The target is the C-terminal domain of beta-galactosidase from Paenibacillus macerans.

Target sequence: ALDAALPAGVTAQLRTDGEHDYVFVQNFSGQAARVELDGRGYTDAESGEALPGPLLELPVHGIAILKRKAQA

Starting nanobody, numbered sequentially along the chain: QVQLQESGGGVVGPGGSLRLACAFSGRISSLDYMAWFRQTPGEERDFVAAINLRDGETSYGDFVEGRFTITRDNAKNTVNLQMNFLKPEDTADYYCAAYEYDNGRIKYTYWGQGTQVTVSS

In silico complex, binder last:
Amino acid sequence: ALDAALPAGVTAQLRTDGEHDYVFVQNFSGQAARVELDGRGYTDAESGEALPGPLLELPVHGIAILKRKAQA
Amino acid sequence: QVQLQESGGGVVGPGGSLRLACAFSGRISSLDYMAWFRQTPGEERDFVAAINLRDGETSYGDFVEGRFTITRDNAKNTVNLQMNFLKPEDTADYYCAAYEYDNGRIKYTYWGQGTQVTVSS
């Protein structure tokens, strides 16, 4: 998934179909979390919204399903 | 209620420079981020650059490699993208986006109509 260290209580799981990677991020901590993504560009897979940069914010117990192009 | 208009696109040779501008108007006090994306036909949008309107922090896509700079002009309500050392692979439609967040989540996203940048050999 991400090469950067995740905040305590945050997990990330990666799946790929060869064309796109899907990154499942879950905040199990008791507080809001900020997750620094790499600079590949991500979209929210549920809404289709492109993220404005590599920073993902998650509320308490929040989840995000992110989509990015697979690395060649 | 936010309107975005891009300008500054054009045709340049490899190694050239262009300066894109995104004018924003309307109910702009609620905006949290402005960003630039690019897209070629048949491809998905790529993240180019973003600026946090609250604290001025900037970020860039990996392919930028220090060649582009995003800045904000508060007096003119514009966000600019200075693009230097342009390469043929930078050829794309460039889009400005503006973001309003609520409780740490994107609530609204506004898009401009795009401006074409062509880098021809």

All structures and binding outcomes here are computer predictions, not measurements.

## Design 1: A35R + Y99W + G104F

What do three larger side chains, A35R + Y99W + G104F, do to the binder?

Result: The design is expected to be a much weaker binder than its parent, the starting sequence. In the parent, A35 rests against target P52, while Y99 touches target A50 and P52 and hydrogen bonds to the A50 backbone. G104 only grazes target E57. The mutant cannot be placed reliably, perhaps because the added bulk crowds the proline.

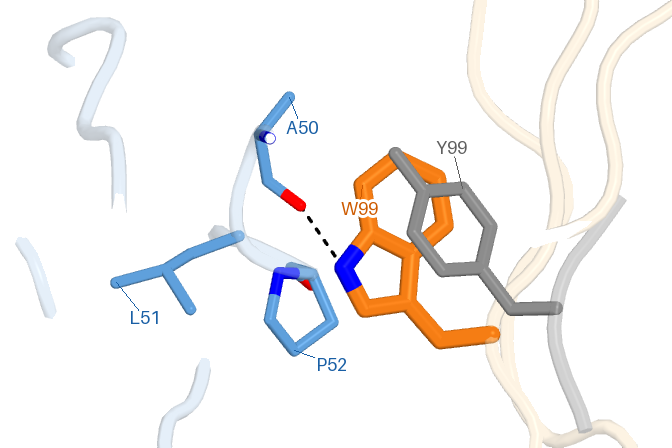
Y99W near target A50, L51 and P52, with the old side chain in gray, the new one in orange and the target in blue. Only one of the repeated predictions is pictured each time, with dashes for its possible hydrogen bonds; only those that persist from model to model count as bonds in the text.

## Design 2: S59G + Y99Q + G104S

How does the binder respond to S59G + Y99Q + G104S?

Result: It is predicted to bind far more weakly, with no dependable pose. Glycine removes the side chain that meets target P54. Glutamine at 99 can still hydrogen bond, but lacks tyrosine's reach and flat ring. Either loss could matter.

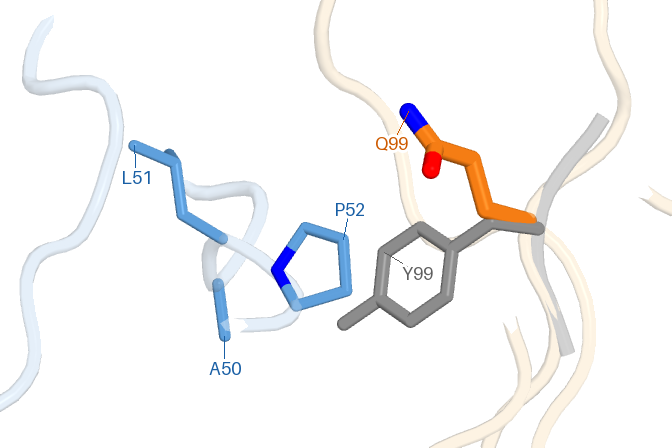
Y99Q laid onto the parent's pose, beside target A50, L51 and P52.

## Design 3: A50I + I106W

Is there room for A50I + I106W?

Result: A much weaker binder is expected. The binder's A50, in CDR2, lies against target P52, and I106 in CDR3 brushes target A50 and P52. Both replacements add volume near the same proline, which may be why no convincing complex emerges.

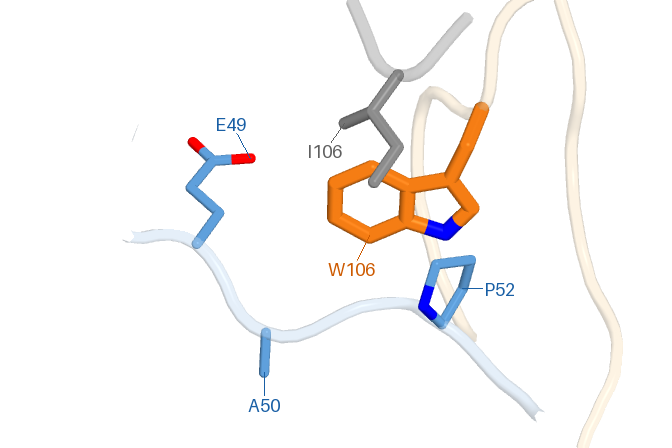
I106W near target E49, A50 and P52.

## Design 4: Y33T + Y101T

What happens when two tyrosines become threonines in Y33T + Y101T?

Result: The design is predicted to bind much more weakly, and its placement is uncertain. Y33 in CDR1 and Y101 in CDR3 both press on target P52. Proline's ring offers a nonpolar surface, and short threonines probably cover too little of it.

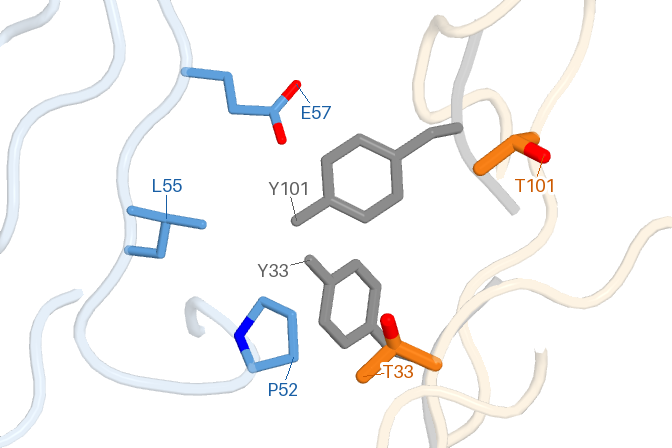
Y33T + Y101T laid onto the parent's pose, with target P52, L55 and E57.

## Design 5: G56N + Y101L + Y108R

What is the effect of G56N + Y101L + Y108R?

Result: This is expected to be a weaker binder. Of the original residues, only Y101 has a steady target contact, with P52. Branched leucine may fit there less well, though the other mutations could alter the loops' shapes. Without a trustworthy pose, the cause stays open.

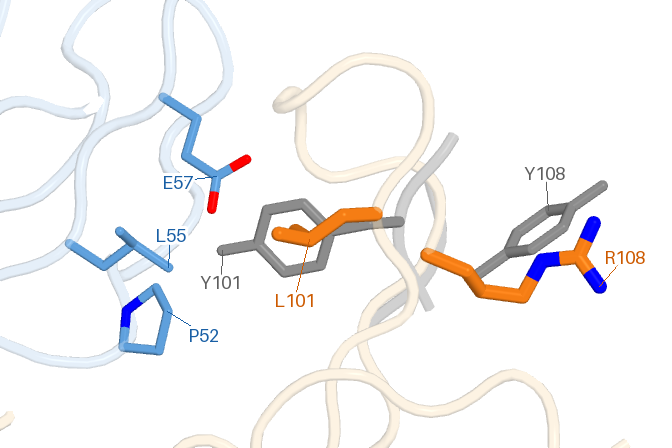
Y101L + Y108R, shown with target P52, L55 and E57.

## Design 6: Y99F + G104L

How does Y99F + G104L fare?

Result: The pair is predicted to bind far more weakly, and yields no reliable complex. Phenylalanine keeps the ring of Y99 but lacks the hydroxyl suited to bonding with the backbone of target A50. That bond may be important, but leucine could also strain CDR3 by replacing a flexible glycine.

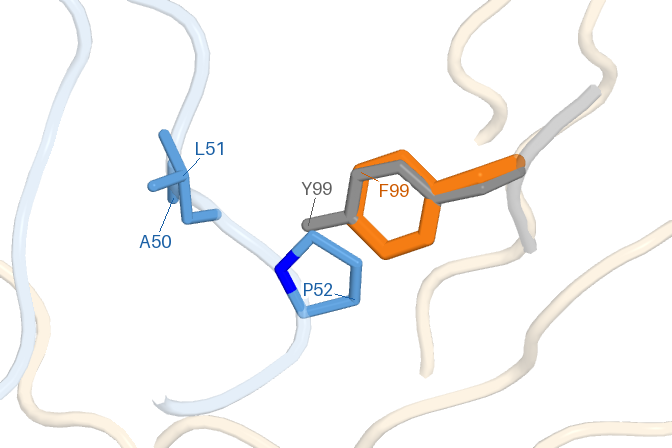
Y99F laid onto the parent's pose, next to target A50, L51 and P52.

## Design 7: Y33L + I106M + T109R

What comes of Y33L + I106M + T109R?

Result: The mutant is expected to be a much weaker binder. The changes affect Y33's contact with target P52, I106's light touch nearby, and T109's hydrogen bond to target E49. Arginine should suit a glutamate, but the pose is too uncertain to show such a pairing or identify a culprit.

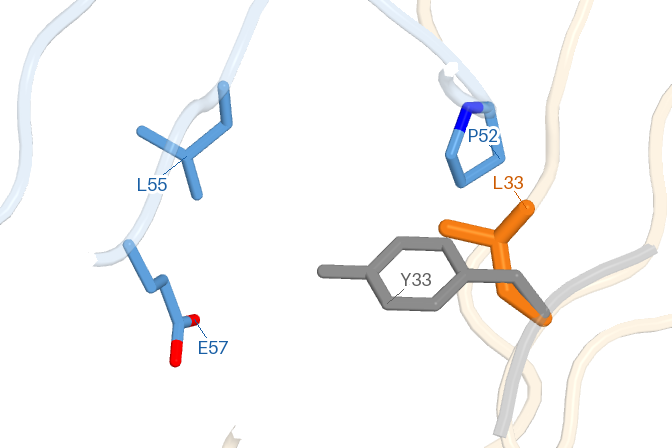
Y33L laid onto the parent's pose, with target P52, L55 and E57.

## Design 8: Y99V + G104R + R105T

How does CDR3 take Y99V + G104R + R105T?

Result: It gives a design predicted to bind much more weakly, with no settled position on the target. Valine has no side-chain hydrogen bond to offer target A50, and threonine shortens the residue that reaches target P59. As in every Y99 mutant so far, G104 changes too, so their effects cannot be separated.

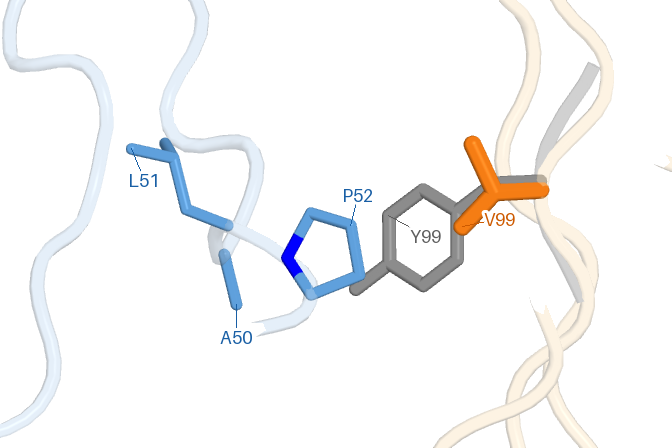
Y99V laid onto the parent's pose, near target A50, L51 and P52.

## Design 9: N52R + S59Q + T109S

What do the polar swaps N52R + S59Q + T109S bring?

Result: The design is predicted to bind more tightly and becomes the parent sequence. The binder's N52 has no steady contact, whereas R52 forms a salt bridge with target E57, despite sitting near the positive target R34. Q59 extends serine's contact with target P54 to G53 and L55, and hydrogen bonds to the L55 backbone. S109 keeps the bond to target E49.

Elsewhere, binder F47 gains contact with target P54, and salt bridges join binder E57 to target R34 and binder R105 to target E46. The longer CDR2 side chains plausibly help, though neither is tested alone.

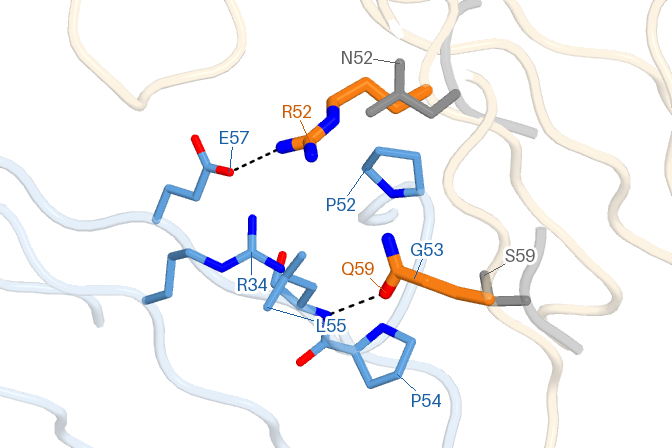
S59Q + N52R, with target R34, G53, P54, L55 and E57.

## Design 10: R52W + Y99V

Where does R52W + Y99V leave the new parent?

Result: The mutant is expected to be a far weaker binder, and no clear pose is found. Uncharged tryptophan cannot keep the salt bridge to target E57, and valine again gives up Y99's hydrogen bond. G104 is intact this time, so mutating it cannot explain every setback involving Y99.

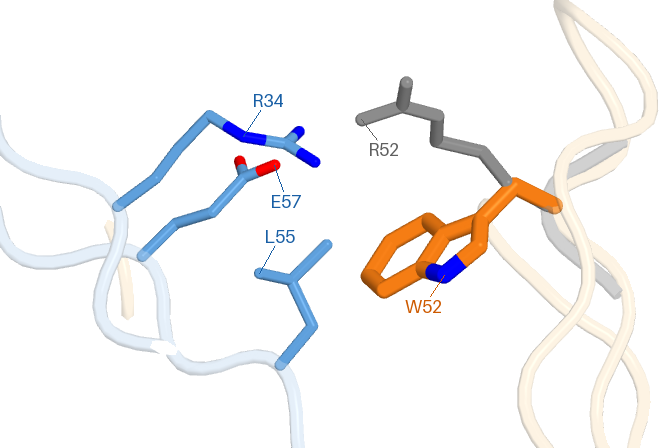
R52W laid onto the parent's pose, with target R34, L55 and E57.

## Design 11: Y101M + S109E

What does Y101M + S109E do?

Result: Much weaker binding is predicted. Methionine replaces a ring against target P52, and glutamate replaces the serine bonded to target E49. Repulsion between the glutamates is a reasonable suspect, although there is no dependable structure to confirm it.

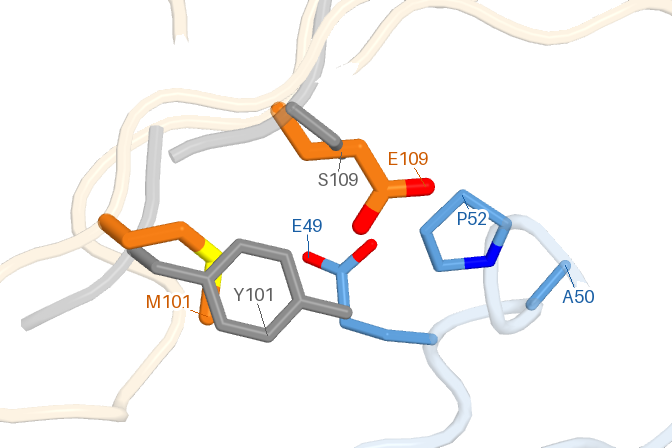
Y101M + S109E laid onto the parent's pose, with target E49, A50 and P52.

## Design 12: A50G + I106L

How much do the modest changes A50G + I106L matter?

Result: The design is expected to be a much weaker binder and cannot be positioned with confidence. Glycine removes the methyl group touching target P52, and leucine shifts the branch point of a side chain now resting on target E49. The fit may be sensitive to fine details of shape.

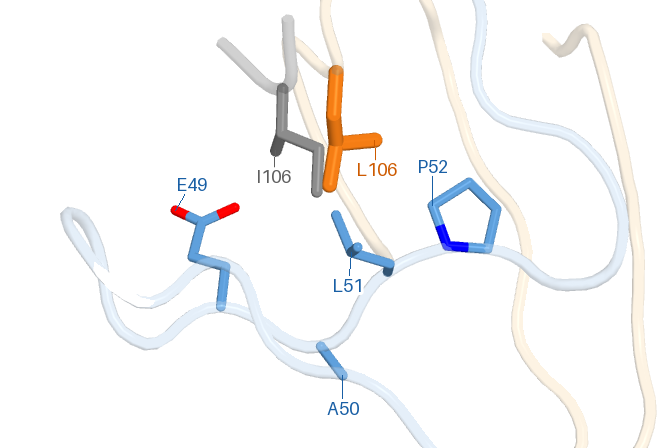
I106L beside target E49, A50, L51 and P52.

## Design 13: Y101M + I106V

What about Y101M + I106V?

Result: This pair is predicted to bind more tightly, and both mutations enter the parent sequence. M101 keeps the contact with target P52, and V106 the one with target E49. Binder N103 now meets target P59, while A35 loses touch with P52.

These contacts do not clearly explain the gain. Flexible methionine may mold to the proline, and valine preserves isoleucine's branching next to the backbone. Seeing M101 tolerated also casts more suspicion on S109E in design 11.

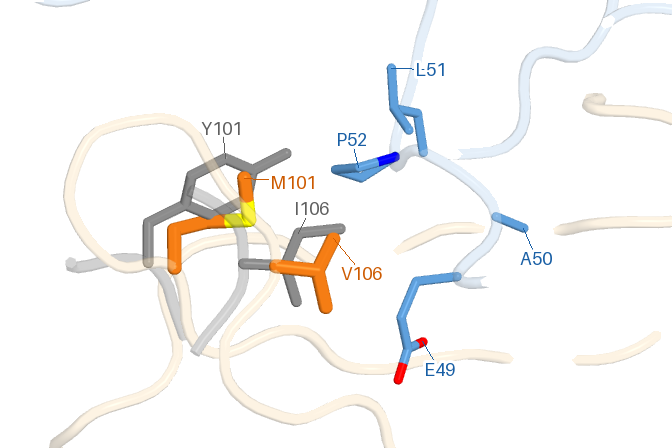
I106V + Y101M, with target E49, A50, L51 and P52.

## Design 14: R52H + N103K + R105H

How do the charge changes in R52H + N103K + R105H play out?

Result: The mutant is predicted to bind far more weakly, without a credible pose. In the parent, R52 pairs with target E57, R105 pairs with target D44 and E46, and N103 touches target P59. Histidine is shorter than arginine and mostly neutral, so it probably cannot sustain those salt bridges.

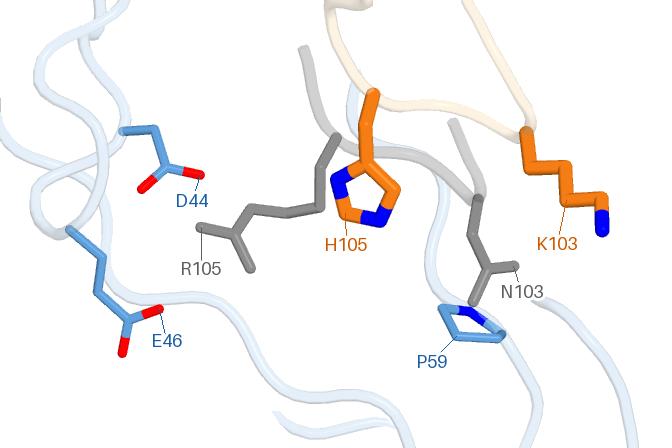
R105H + N103K, with target D44, E46 and P59.

## Design 15: R52K + S109L

What follows from R52K + S109L?

Result: A weaker binder is expected. K52 retains the salt bridge to target E57 and remains close to target R34. L109 loses serine's hydrogen bond and only skims target E49 and A50, while Y99 gains contact with target L51. The lost bond is the most visible cost, though lysine may also be an imperfect substitute for arginine.

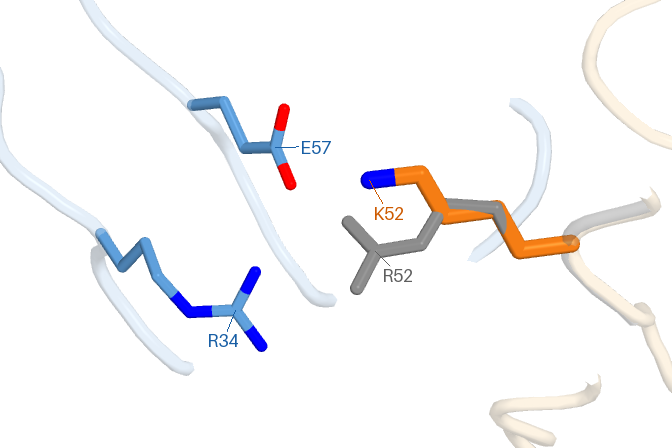
R52K with target R34 and E57.

## Design 16: Y33K + S109R

What happens when Y33K + S109R adds positive charge?

Result: The design is expected to be a stronger binder and takes over as the parent sequence. R109 lies along target E49 and forms a salt bridge where serine offers a hydrogen bond. K33 still contacts target P52, presumably through the nonpolar part of its chain.

Binder A35 returns to P52, and framework E43 pairs with target K69. Meanwhile, Q59 loses its contact with target G53 and its bond to the L55 backbone, and binder E44 no longer rests against target H20. Extra positive charge likely suits this acidic surface, but context matters, since design 7 also carries R109.

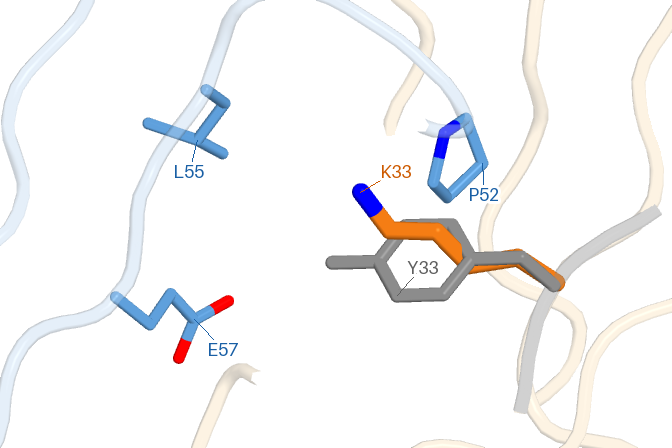
Y33K with target P52, L55 and E57.

## Design 17: K33Y + Y99W

How does the aromatic pair K33Y + Y99W compare?

Result: It is predicted to bind much more weakly, and the pose becomes unreliable. Earlier parents accommodate Y33 against target P52, so suspicion falls mainly on W99. Tryptophan is bulkier than tyrosine and may be unable to reproduce its bond to the backbone of target A50.

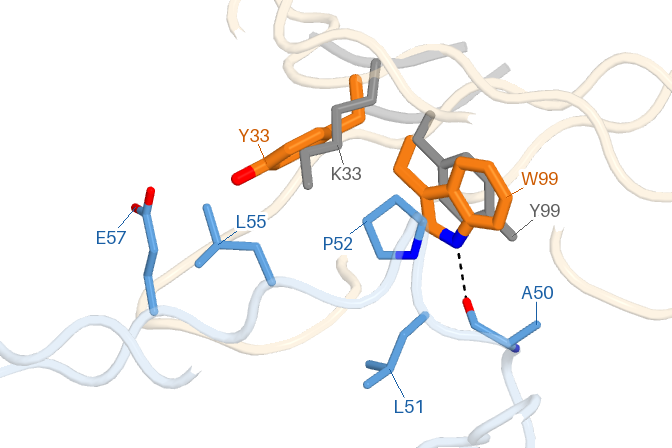
Y99W + K33Y, with target A50, L51, P52, L55 and E57.

## Design 18: Q59Y + N103I + R109L

What is the effect of the more hydrophobic Q59Y + N103I + R109L?

Result: The design is expected to be a far weaker binder, with no well-defined complex. Leucine cannot form the salt bridge to target E49. Tyrosine may also crowd target P54 and L55, where Q59 sits, and isoleucine changes the residue facing target P59.

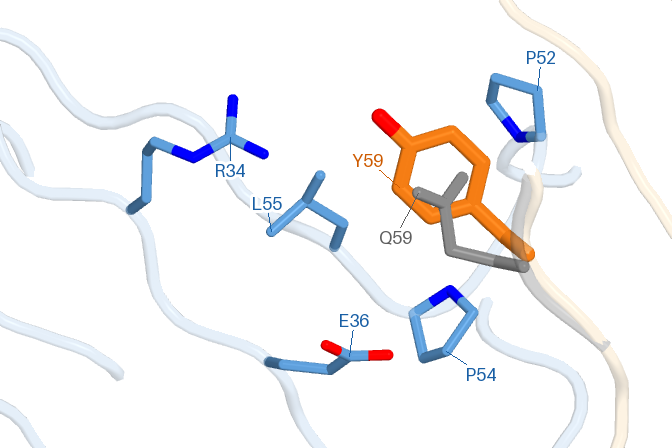
Q59Y laid onto the parent's pose, with target R34, E36, P52, P54 and L55.

## Design 19: M101F + R109T

What does M101F + R109T change?

Result: The mutant is predicted to bind much more weakly. F101 still touches target P52, and T109 trades the salt bridge with target E49 for a hydrogen bond. An unfavorable approach between binder E57 and target E57 disappears. Losing the salt bridge may contribute, but the contacts do not fully explain so large a drop.

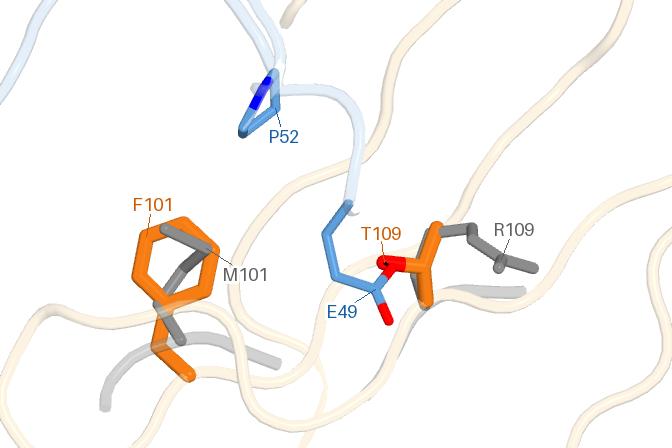
R109T + M101F, with target E49 and P52.

## What the target wants

The best design is design 16, which differs from the start by Y33K + N52R + S59Q + Y101M + I106V + T109R. It is predicted to bind much more tightly than the starting nanobody, with a confidently modelled interface.

Final sequence: QVQLQESGGGVVGPGGSLRLACAFSGRISSLDKMAWFRQTPGEERDFVAAIRLRDGETQYGDFVEGRFTITRDNAKNTVNLQMNFLKPEDTADYYCAAYEMDNGRVKYRYWGQGTQVTVSS

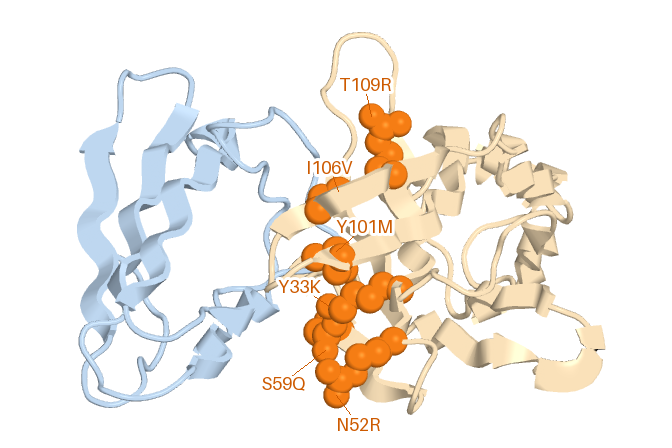
The final complex, with the target in pale blue, the binder in pale orange and the side chains that differ from the start as orange spheres.

The predictions favor a close fit around the target loop from A50 to P54. Binder K33, A35, F47, Y99 and M101 surround P52, with F37 against target A50 and Q59 along target P54 and L55. Tyrosine looks best kept at 99, where it also bonds to the target backbone: every design replacing it is expected to be a much weaker binder, though each carries other mutations. The favored designs keep alanine at binder positions 35 and 50, and isoleucine or valine at 106.

Around that center, the predictions favor long, positive side chains facing the target's acids: R52 with E57, R105 with D44 and E46, and R109 with E49. Binder E57 and E43 supply the opposite charge to target R34 and K69, while framework E44 and D62 hydrogen bond to target H20 and G39.

The changes to avoid, as far as these combined mutations show, are added bulk near target P52, loss of the Y99 hydroxyl, neutral replacements for the paired arginines, and an acidic or purely nonpolar side chain at 109.